# Fitting a nanobody to the helical face of a HEAT repeat protein

A surface that mixes exposed hydrocarbon with acidic side chains poses an awkward problem: a binder has to cover the greasy parts without stripping water from carboxylates and leaving them unpartnered. The target here, a HEAT repeat protein from Kineococcus xinjiangensis, presented that mixture on its helices. All binding outcomes below were predicted from computed models of the target–binder complex, so neither structures nor outcomes were measured.

Target sequence: MPLDCCDDHEQYRRDKVADIQGQDVIAATDALLELALNDPDRAFVEDLLVRVLEQPGAVDVRALAVTCLGHTARIHGAIGHHRVLPLLAGLRNDLDPDVACRVDDALGDIEMFAPPSSGSESG

Starting nanobody (VHH): EVQLVESGGGLVQAGESLRLSCAASGSDFELGNEGWYRQPPGKQREGVAAIVLGSLIIYAESVKGRFAISKANAKNTVYLQMNSLRPEDTAVYYCKVRIGKVYYWGQGTQVTVSS

This is the structural model for those sequences.
């Protein structure tokens, strides 16, 4: 028996997660971005992005996930700083330079749109 | 209403080049993917190239070094330059773009590469 929009949303998420894990890098980055930009649940998106970055995977997908953490902060005005900031700091020294080079932009987005404290924005 | 117009396909010989264009009317591209997929005869659609979030450029392994994706923001147009074409590149090529949180597909343009 099919369920209503909540079950369709979970199937949509499962389909996109499957694409993210697949071998077609274009489809994988497309699916990751679709969830990161369109899914309204910040905690789900943040957890997905963190998991992508904590596991081995295609460099292009991991590089996109770094950038998407910054966009999550931009879209939602919030992010889990105590989880995300140490992860990003470690990725500055990632063996893949395409991943490492995205980190400062993501940190800049977080500072601008979801700062960890009430300090001055003039920096 | 958003419309995508694809052009530039055709029949060419192996080793030749083609340039595909995909122009959007009605609205500007938003932050997201602009990309190309292709469907070879009898196979499933596969990704070819994408510009992701305006700056990250990604290629399928089979086309790296031969194809180049680019865009002209002032024209709402994404391009695919296809060099050193092979018979295996024969497919219907589709652009895919994100506008207003919605993904749009072009109608497809045939590229046929004879040996």
């Amino acid at each position: 028996m099919p369920l209503d929009c909540c079950d369709d949303h979970e199937q949509y998420r499962r389909d996109k997660v499957a694409d993210i894990q697949g071998q077609d890098v274009i489809a994988a980055t497309d699916a990751l971005l679709e969830l990161a930009l369109n899914d309204p649940d910040r905690a789900f998106v943040e957890d997905l992005l963190v998991r992508v970055l904590e596991q081995p995977g295609a460099v292009d997908v991991r590089a996109l996930a770094v950038t998407c953490l910054g966009h999550t902060a931009r879209i939602h005005g919030a992010i889990g700083h105590h989880r995300v900031l140490p992860l990003l700091a470690g990725l500055r020294n990632d063996l893949d330079p395409d991943v490492a080079c995205r980190v400062d932009d993501a940190l800049g987005d977080i500072e601008m749109f979801a700062p960890p404290s009430s300090g001055s924005e003039s920096g | 209403e958003v419309q995508l117009v694809e052009s530039g396909g055709g029949l060419v010989q192996a080793g030749e080049s083609l340039r595909l264009s995909c122009a959007a009317s009605g609205s500007d591209f938003e932050l997201g993917n602009e990309g190309w997929y292709r469907q070879p005869p009898g196979k499933q659609r596969e990704g070819v190239a994408a510009i992701v979030l305006g700056s990250l450029i990604i290629y399928a392994e089979s086309v790296k070094g031969r194809f180049a994706i680019s865009k002209a923001n002032a024209k709402n147009t994404v391009y695919l330059q296809m060099n050193s074409l092979r018979p295996e590149d024969t497919a219907v090529y589709y652009c895919k773009v994100r506008i207003g949180k919605v993904y749009y597909w072009g109608q497809g343009t045939q590229v046929t590469v004879s040996s």

Numbering is sequential along each chain rather than by an antibody scheme. At the start, the binder's CDR2 covered target Val25, Ile26, Leu33 and Leu64, while binder Asn33, Tyr37 and Lys96 converged on target Asp30. CDR3 also reached target Glu34, Leu37 and Asn38. Each mutant was built on and compared with the best design so far, called the reference.

## 1. V52I

Binder Val52, in CDR2, rested against target Leu64. With isoleucine there, the nanobody was predicted to bind about as well as before. The extra carbon reached target Leu33 while keeping Leu64, but the added contact brought no evident benefit, and valine stayed.

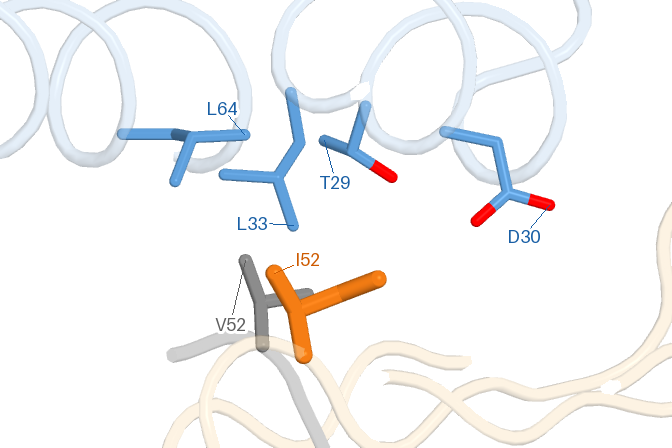
V52I is shown with the old side chain in gray, the new one in orange, and target Thr29, Asp30, Leu33 and Leu64 in blue. Only one of the repeated predictions is pictured each time, with dashes for its possible hydrogen bonds; only those that persist from model to model count as bonds in the text.

## 2. Y59L

Tyr59 of the binder's CDR2 only grazed target Ile26. Swapping it for leucine left predicted binding essentially unchanged. Leucine made the same glancing contact, suggesting that the aromatic ring had contributed little, and the reference stood.

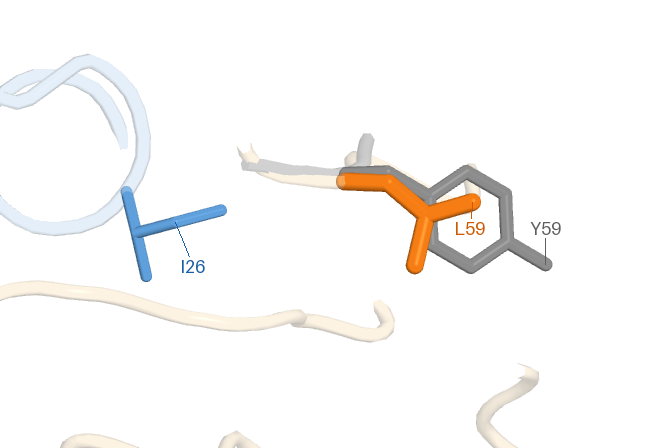
Y59L is shown beside target Ile26.

## 3. L31I

Binder Leu31, in CDR1, had no consistent contact with the target. The isoleucine mutant was predicted to bind no better or worse and was set aside. The new side chain also stayed off the target, so its different branching probably had nothing to act on.

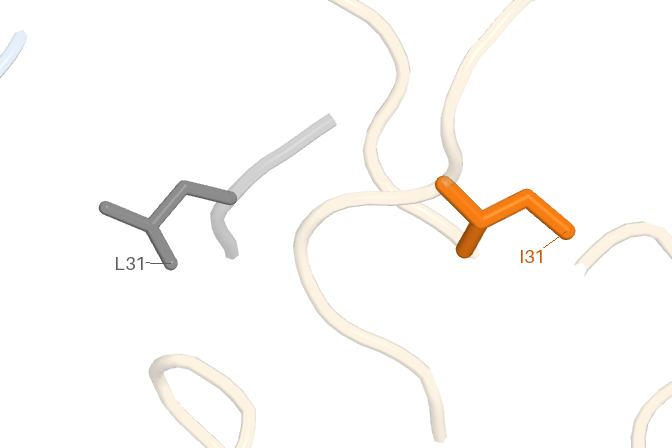
L31I is shown with the old binder overlaid on the new pose and no target residue near enough to draw.

## 4. Y103K

In CDR3, binder Tyr103 lay against target Glu34. The lysine mutant was predicted to bind better and became the reference.

Lys103 formed salt bridges with target Asp30 and Glu34, despite approaching the like charge of target Lys16. Binder Arg98 traded its hydrogen bond to target Asn38 for contacts with those same acids. Binder Leu56 also reached target Arg102, while binder Tyr37 lost its hydrogen bond to target Asp30. Better charge pairing plausibly helped in this background, although the surrounding shifts may have mattered too.

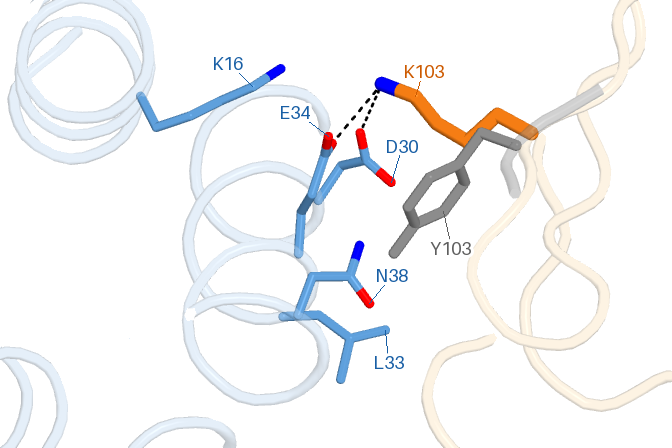
Y103K is shown with target Lys16, Asp30, Leu33, Glu34 and Asn38.

## 5. K103S

Serine replaced binder Lys103, which bridged target Asp30 and Glu34. This mutant was predicted to bind worse, so lysine remained. The short, neutral serine made no lasting target contact, and the likely cost was giving up the salt bridges with nothing to compensate.

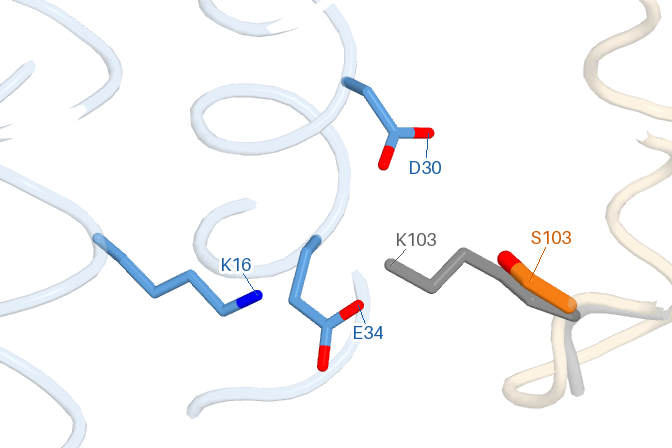
K103S is shown with target Lys16, Asp30 and Glu34.

## 6. L53P + L56K + R98I + K101E

In CDR2, binder Leu53 covered target Leu33, Leu64, Thr67 and His71, and binder Leu56 touched target Leu64 and Arg102. In CDR3, Arg98 paired with target Asp30 and Glu34, and Lys101 leaned on target Asn38. The combination was predicted to bind far worse and was discarded.

Binder Pro53 retained only target Leu33, and binder Ile98 merely brushed target Asp30. Binder Lys56 found a salt bridge to target Asp98, while binder Glu101 still met target Asn38. Reduced hydrophobic cover and a less positive CDR3 beside an acidic surface could both have hurt, but their effects were not separated.

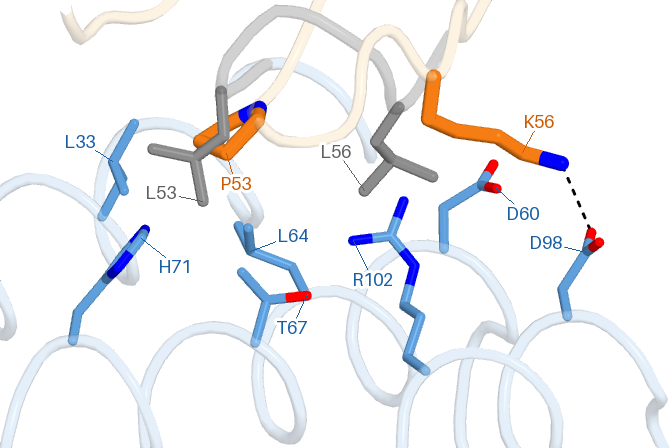
L53P + L56K is shown with target Leu33, Asp60, Leu64, Thr67, His71, Asp98 and Arg102.

## 7. R98I

Here the only residue changed was binder Arg98, the salt-bridge partner of target Asp30 and Glu34. The nanobody was predicted to bind worse, and arginine was kept. Isoleucine held no stable contact, probably lacking the reach as well as the charge for this spot. The drop was smaller than in mutant 6, implying that the other mutations there had together added to the damage.

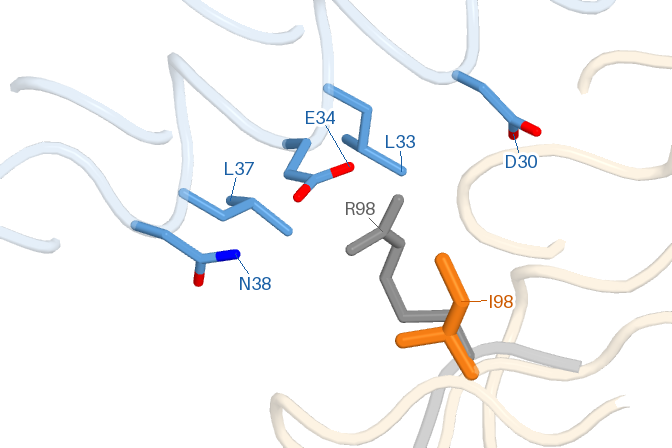
R98I is shown with target Asp30, Leu33, Glu34, Leu37 and Asn38.

## 8. N33R + S55T + I58S + R98P

Binder Asn33, in CDR1, touched target Leu33. In CDR2, Ser55 skimmed target Arg102, and Ile58 sat against target Val25, Ile26, Thr29 and Asp60. Binder Arg98 engaged target Asp30 and Glu34. With all four replaced, the design was predicted to bind far worse and was dropped.

The modelled complex was too uncertain for new contacts to be read. Proline may have distorted CDR3, or arginine may have crowded the middle of the interface, but no single mutation could be blamed.

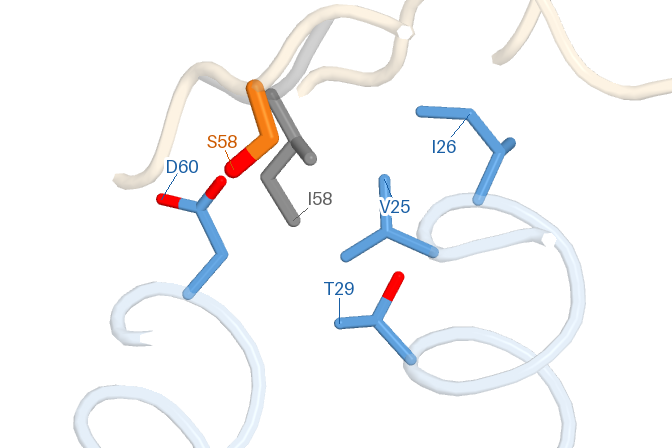
I58S is shown with the mutant overlaid on the earlier design's pose, beside target Val25, Ile26, Thr29 and Asp60.

## 9. N33F

Binder Asn33, still resting on target Leu33, became phenylalanine. The resulting mutant was predicted to bind better and took over as the reference, now carrying N33F + Y103K.

The ring lay against target Asp30. Binder Tyr37 regained its hydrogen bond to that aspartate and touched target Ala27, and binder Lys96 also pressed against the aspartate. Binder Arg98, meanwhile, lost its salt bridges. The ring may have filled space and settled its polar neighbours around the acid, enough to outweigh that loss.

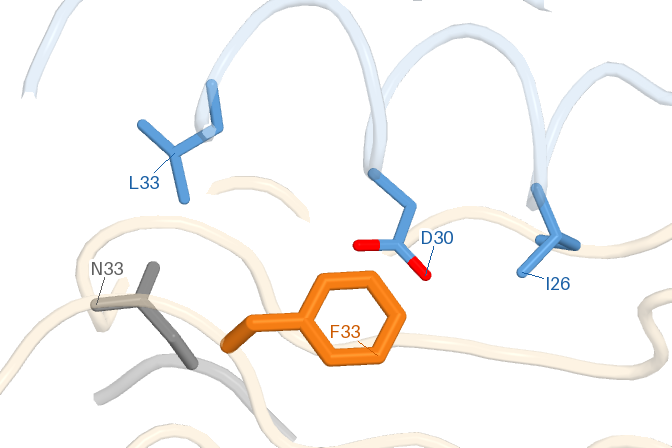
N33F is shown with target Ile26, Asp30 and Leu33.

## 10. L53I + L56R + I57L + K103Y

Binder Leu53 contacted target Leu33 and Leu64, binder Leu56 contacted target Leu64 and Arg102, and binder Ile57 had no regular partner. Binder Lys103 held target Asp30 and Glu34. Predicted binding came out about level, leaving the reference in place.

Binder Ile53 added target Thr67 and His71. Binder Arg56 formed salt bridges with target Asp60 and Asp98 but sat near the positive Arg102 of the target, and binder Tyr103 kept only packing against target Glu34. Gains and losses may have cancelled, or each may have been small.

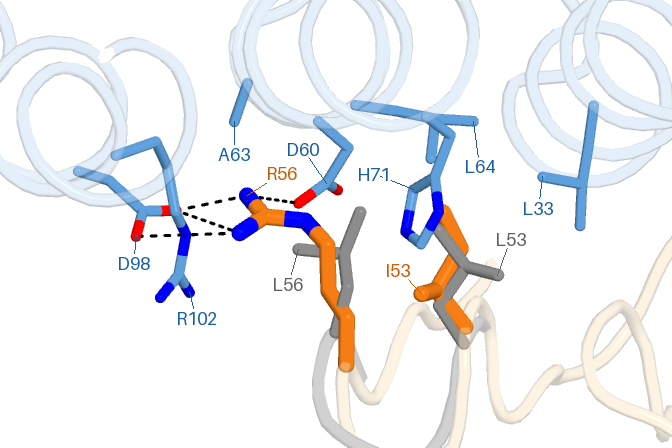
L53I + L56R is shown with target Leu33, Asp60, Ala63, Leu64, His71, Asp98 and Arg102.

## 11. K103H

Besides its salt bridges to target Asp30 and Glu34, binder Lys103 hydrogen-bonded to the backbone of that aspartate. A histidine version was predicted to bind similarly and was not adopted. His103 hydrogen-bonded to target Lys16 and Glu34, while binder Arg98 recovered a salt bridge to target Asp30. The polar network seemed able to swap partners at little net cost.

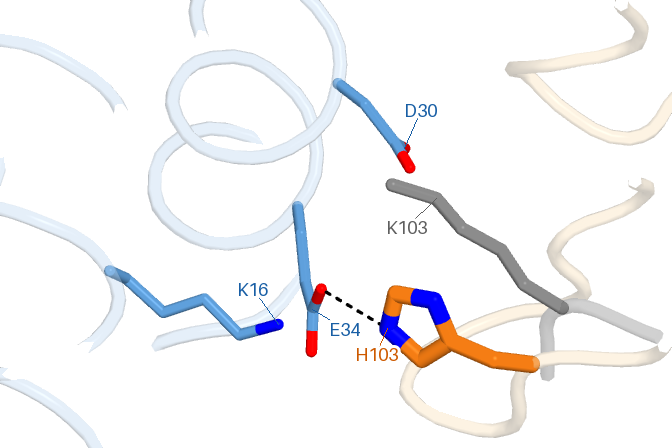
K103H is shown with target Lys16, Asp30 and Glu34.

## 12. G32D + L53F + S55Y + K96L

Binder Gly32 and Ser55 made only faint contact with target Leu33 and Arg102, respectively. Binder Leu53 covered target Leu33 and Leu64, and Lys96 in CDR3 formed a salt bridge with target Asp30. This set was predicted to bind worse and was not carried forward.

Binder Asp32 reached target Leu37, and binder Phe53 spread across target Leu33, Leu37, Leu64, Thr67 and His71, while binder Tyr55 remained peripheral. However, binder Leu96 left the target, and binder Tyr37 lost its hydrogen bond to target Asp30. Depriving that covered carboxylate of partners was a plausible cause, though K96L was never tested alone.

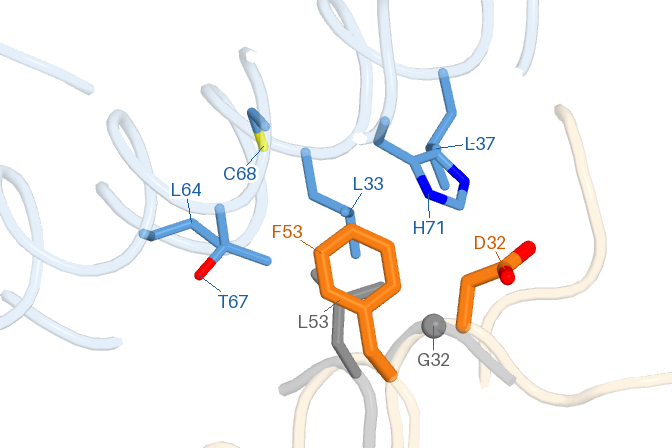
L53F + G32D is shown with target Leu33, Leu37, Leu64, Thr67, Cys68 and His71.

## 13. L56M

Binder Leu56 lay across target Leu64 and Arg102. Methionine made no appreciable difference to predicted binding, so leucine stayed. Met56 preserved both contacts and added target Ala63, suggesting that either hydrophobic side chain covered this patch adequately.

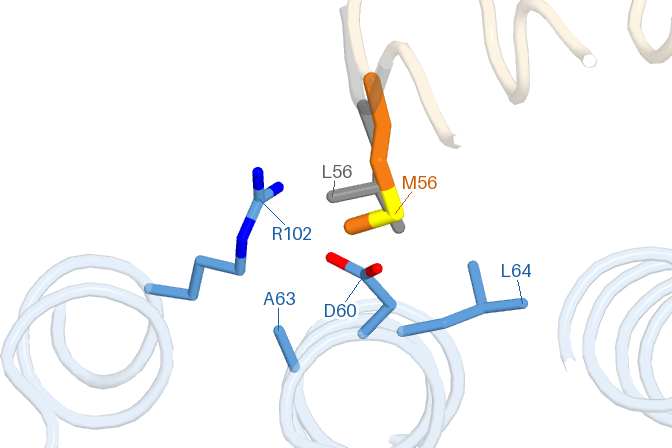
L56M is shown with target Asp60, Ala63, Leu64 and Arg102.

## 14. F33H

Histidine replaced binder Phe33, whose ring rested on target Asp30. The mutant was predicted to bind worse, and phenylalanine was retained.

His33 hydrogen-bonded to target Thr29 and to the backbone of target Ile26 and Asp30. Yet binder Tyr37 lost its hydrogen bond to that aspartate, and binder Lys96 lost its packing there. The new bonds may not have repaid the cost of burying a polar ring and disturbing its neighbours.

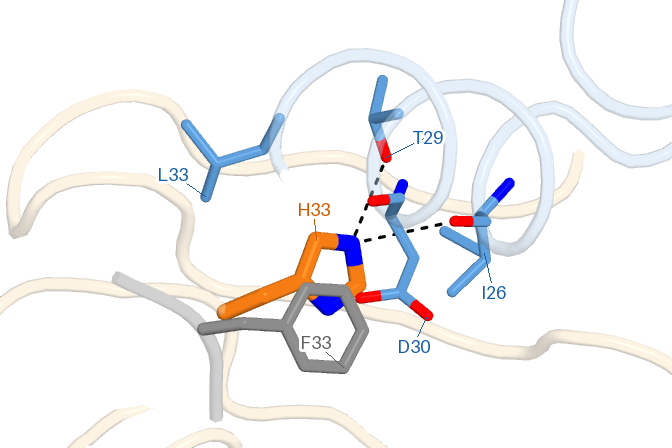
F33H is shown with target Ile26, Thr29, Asp30 and Leu33.

## 15. Y59V

Binder Tyr59 was at the fringe of target Val25 and Ile26. With valine in its place, the nanobody was predicted to bind much like the reference, which was kept. Val59 just brushed target Ile26, reinforcing the impression from leucine that this position mattered little.

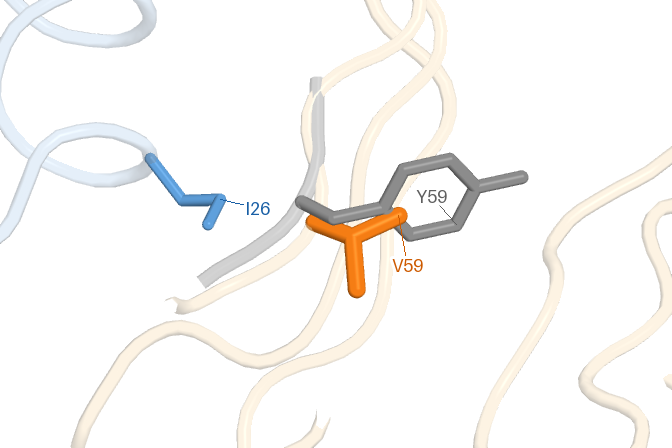
Y59V is shown beside target Ile26.

## 16. I58G

This mutation removed the side chain of binder Ile58, which contacted target Val25, Ile26, Thr29 and Asp60. Predicted binding was about the same, and the reference stood. Glycine kept only marginal contact with target Ile26 and Asp60. The contacts did not explain why so much packing was dispensable.

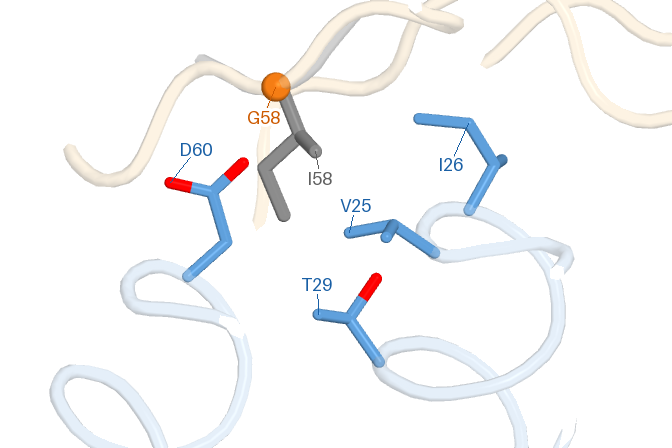
I58G is shown with target Val25, Ile26, Thr29 and Asp60.

## 17. K103Y

Binder Lys103, paired with target Asp30 and Glu34, reverted to the original tyrosine. The revertant was predicted to bind about equally well, so lysine remained. Tyr103 simply rested against target Glu34, without salt bridges. Since this background differed from that of mutant 4 only by N33F, lysine's advantage apparently faded once binder Phe33 was present.

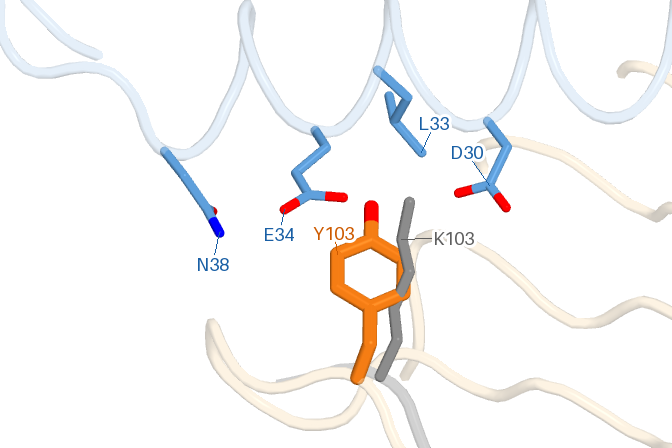
K103Y is shown with target Asp30, Leu33, Glu34 and Asn38.

## 18. K101H

Binder Lys101, in CDR3, leaned on target Asn38 and hydrogen-bonded to it through its own backbone. Histidine left predicted binding roughly where it was and was not kept. The packing disappeared but the hydrogen bond survived, consistent with a position that worked mainly through its main chain.

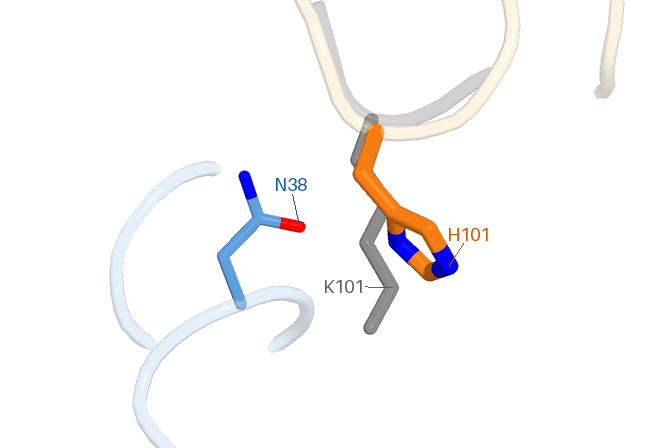
K101H is shown beside target Asn38.

## 19. G32Y + L53M + I58V + K103S

Binder Gly32 scarcely reached target Leu33, and binder Leu53 covered target Leu33 and Leu64. Binder Ile58 touched target Val25, Ile26, Thr29 and Asp60, while binder Lys103 bridged target Asp30 and Glu34. Together, the mutations gave a design that was predicted to bind better, and it became the reference.

Binder Tyr32 settled on target Leu37, and binder Met53 lay along target Leu33, Thr67 and His71. Binder Val58 kept all its predecessor's partners except target Thr29. Binder Ser103 left the interface, while binder Arg98 gained packing against target Leu33 and Glu34. Broader cover of the exposed leucines may explain the gain, but no mutation could be credited individually. K103S had hurt in mutant 5, so here it may have been merely tolerated.

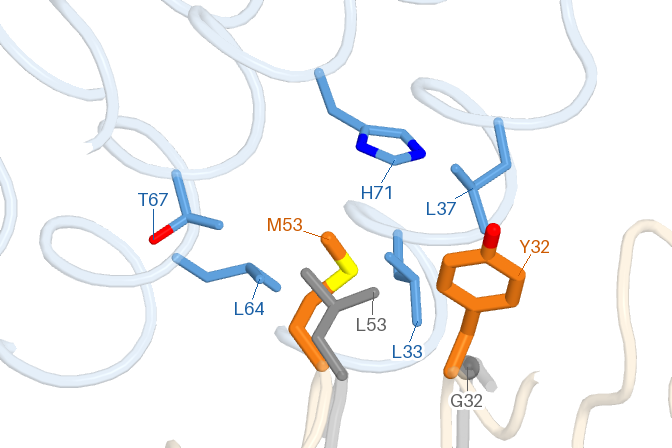
L53M + G32Y is shown with target Leu33, Leu37, Leu64, Thr67 and His71.

## The final design and what this target wants

Mutant 19 was the best overall and was predicted to bind far better than the starting nanobody, with a confidently modelled interface. Relative to the start, it carried G32Y + N33F + L53M + I58V + Y103S.

Final sequence: EVQLVESGGGLVQAGESLRLSCAASGSDFELYFEGWYRQPPGKQREGVAAIVMGSLIVYAESVKGRFAISKANAKNTVYLQMNSLRPEDTAVYYCKVRIGKVSYWGQGTQVTVSS

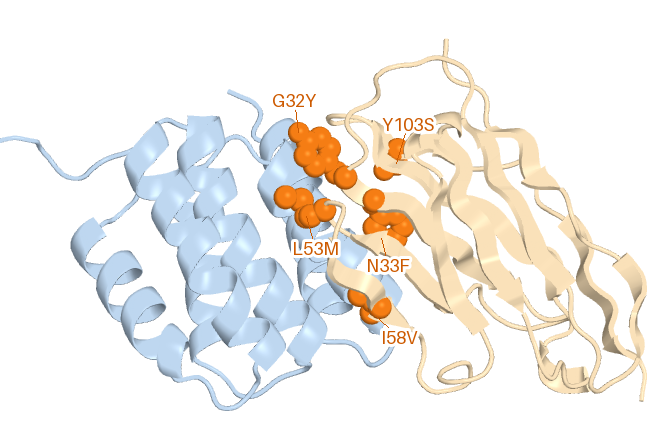
The whole final complex is shown with the target in pale blue, the binder in pale orange, and side chains that differ from the start as orange spheres.

The predictions favored enclosing target Asp30 while keeping it partnered: a nonpolar ring at binder position 33, a hydrogen bond from binder Tyr37 and a salt bridge from binder Lys96. Phenylalanine at 33 had direct support, outperforming both asparagine and histidine. So did the long, positive Arg98 of the binder, which beat isoleucine and ended up against target Leu33 and Glu34.

Around that centre, the favored design spread largely hydrophobic side chains over the helices. Binder Tyr32 covered target Leu37, binder Met53 covered target Leu33, binder Val52 and Leu56 covered target Leu64, and binder Ala50 and Val58 covered target Ile26. Backbone hydrogen bonds from binder Gly47 and Lys101 held target Asp24 and Asn38. Binder positions 31, 52, 56, 58, 59 and 101 tolerated the single substitutions tried, while the value of lysine at 103 depended on the background.

The predictions argued against histidine at binder position 33 and isoleucine at 98. Less certainly, because the evidence came from combinations, they also disfavored proline at 53 or 98, arginine at 33 and loss of the lysine at 96. Extra contacts alone were a poor guide, particularly when they came at the expense of the binder's partners for target Asp30.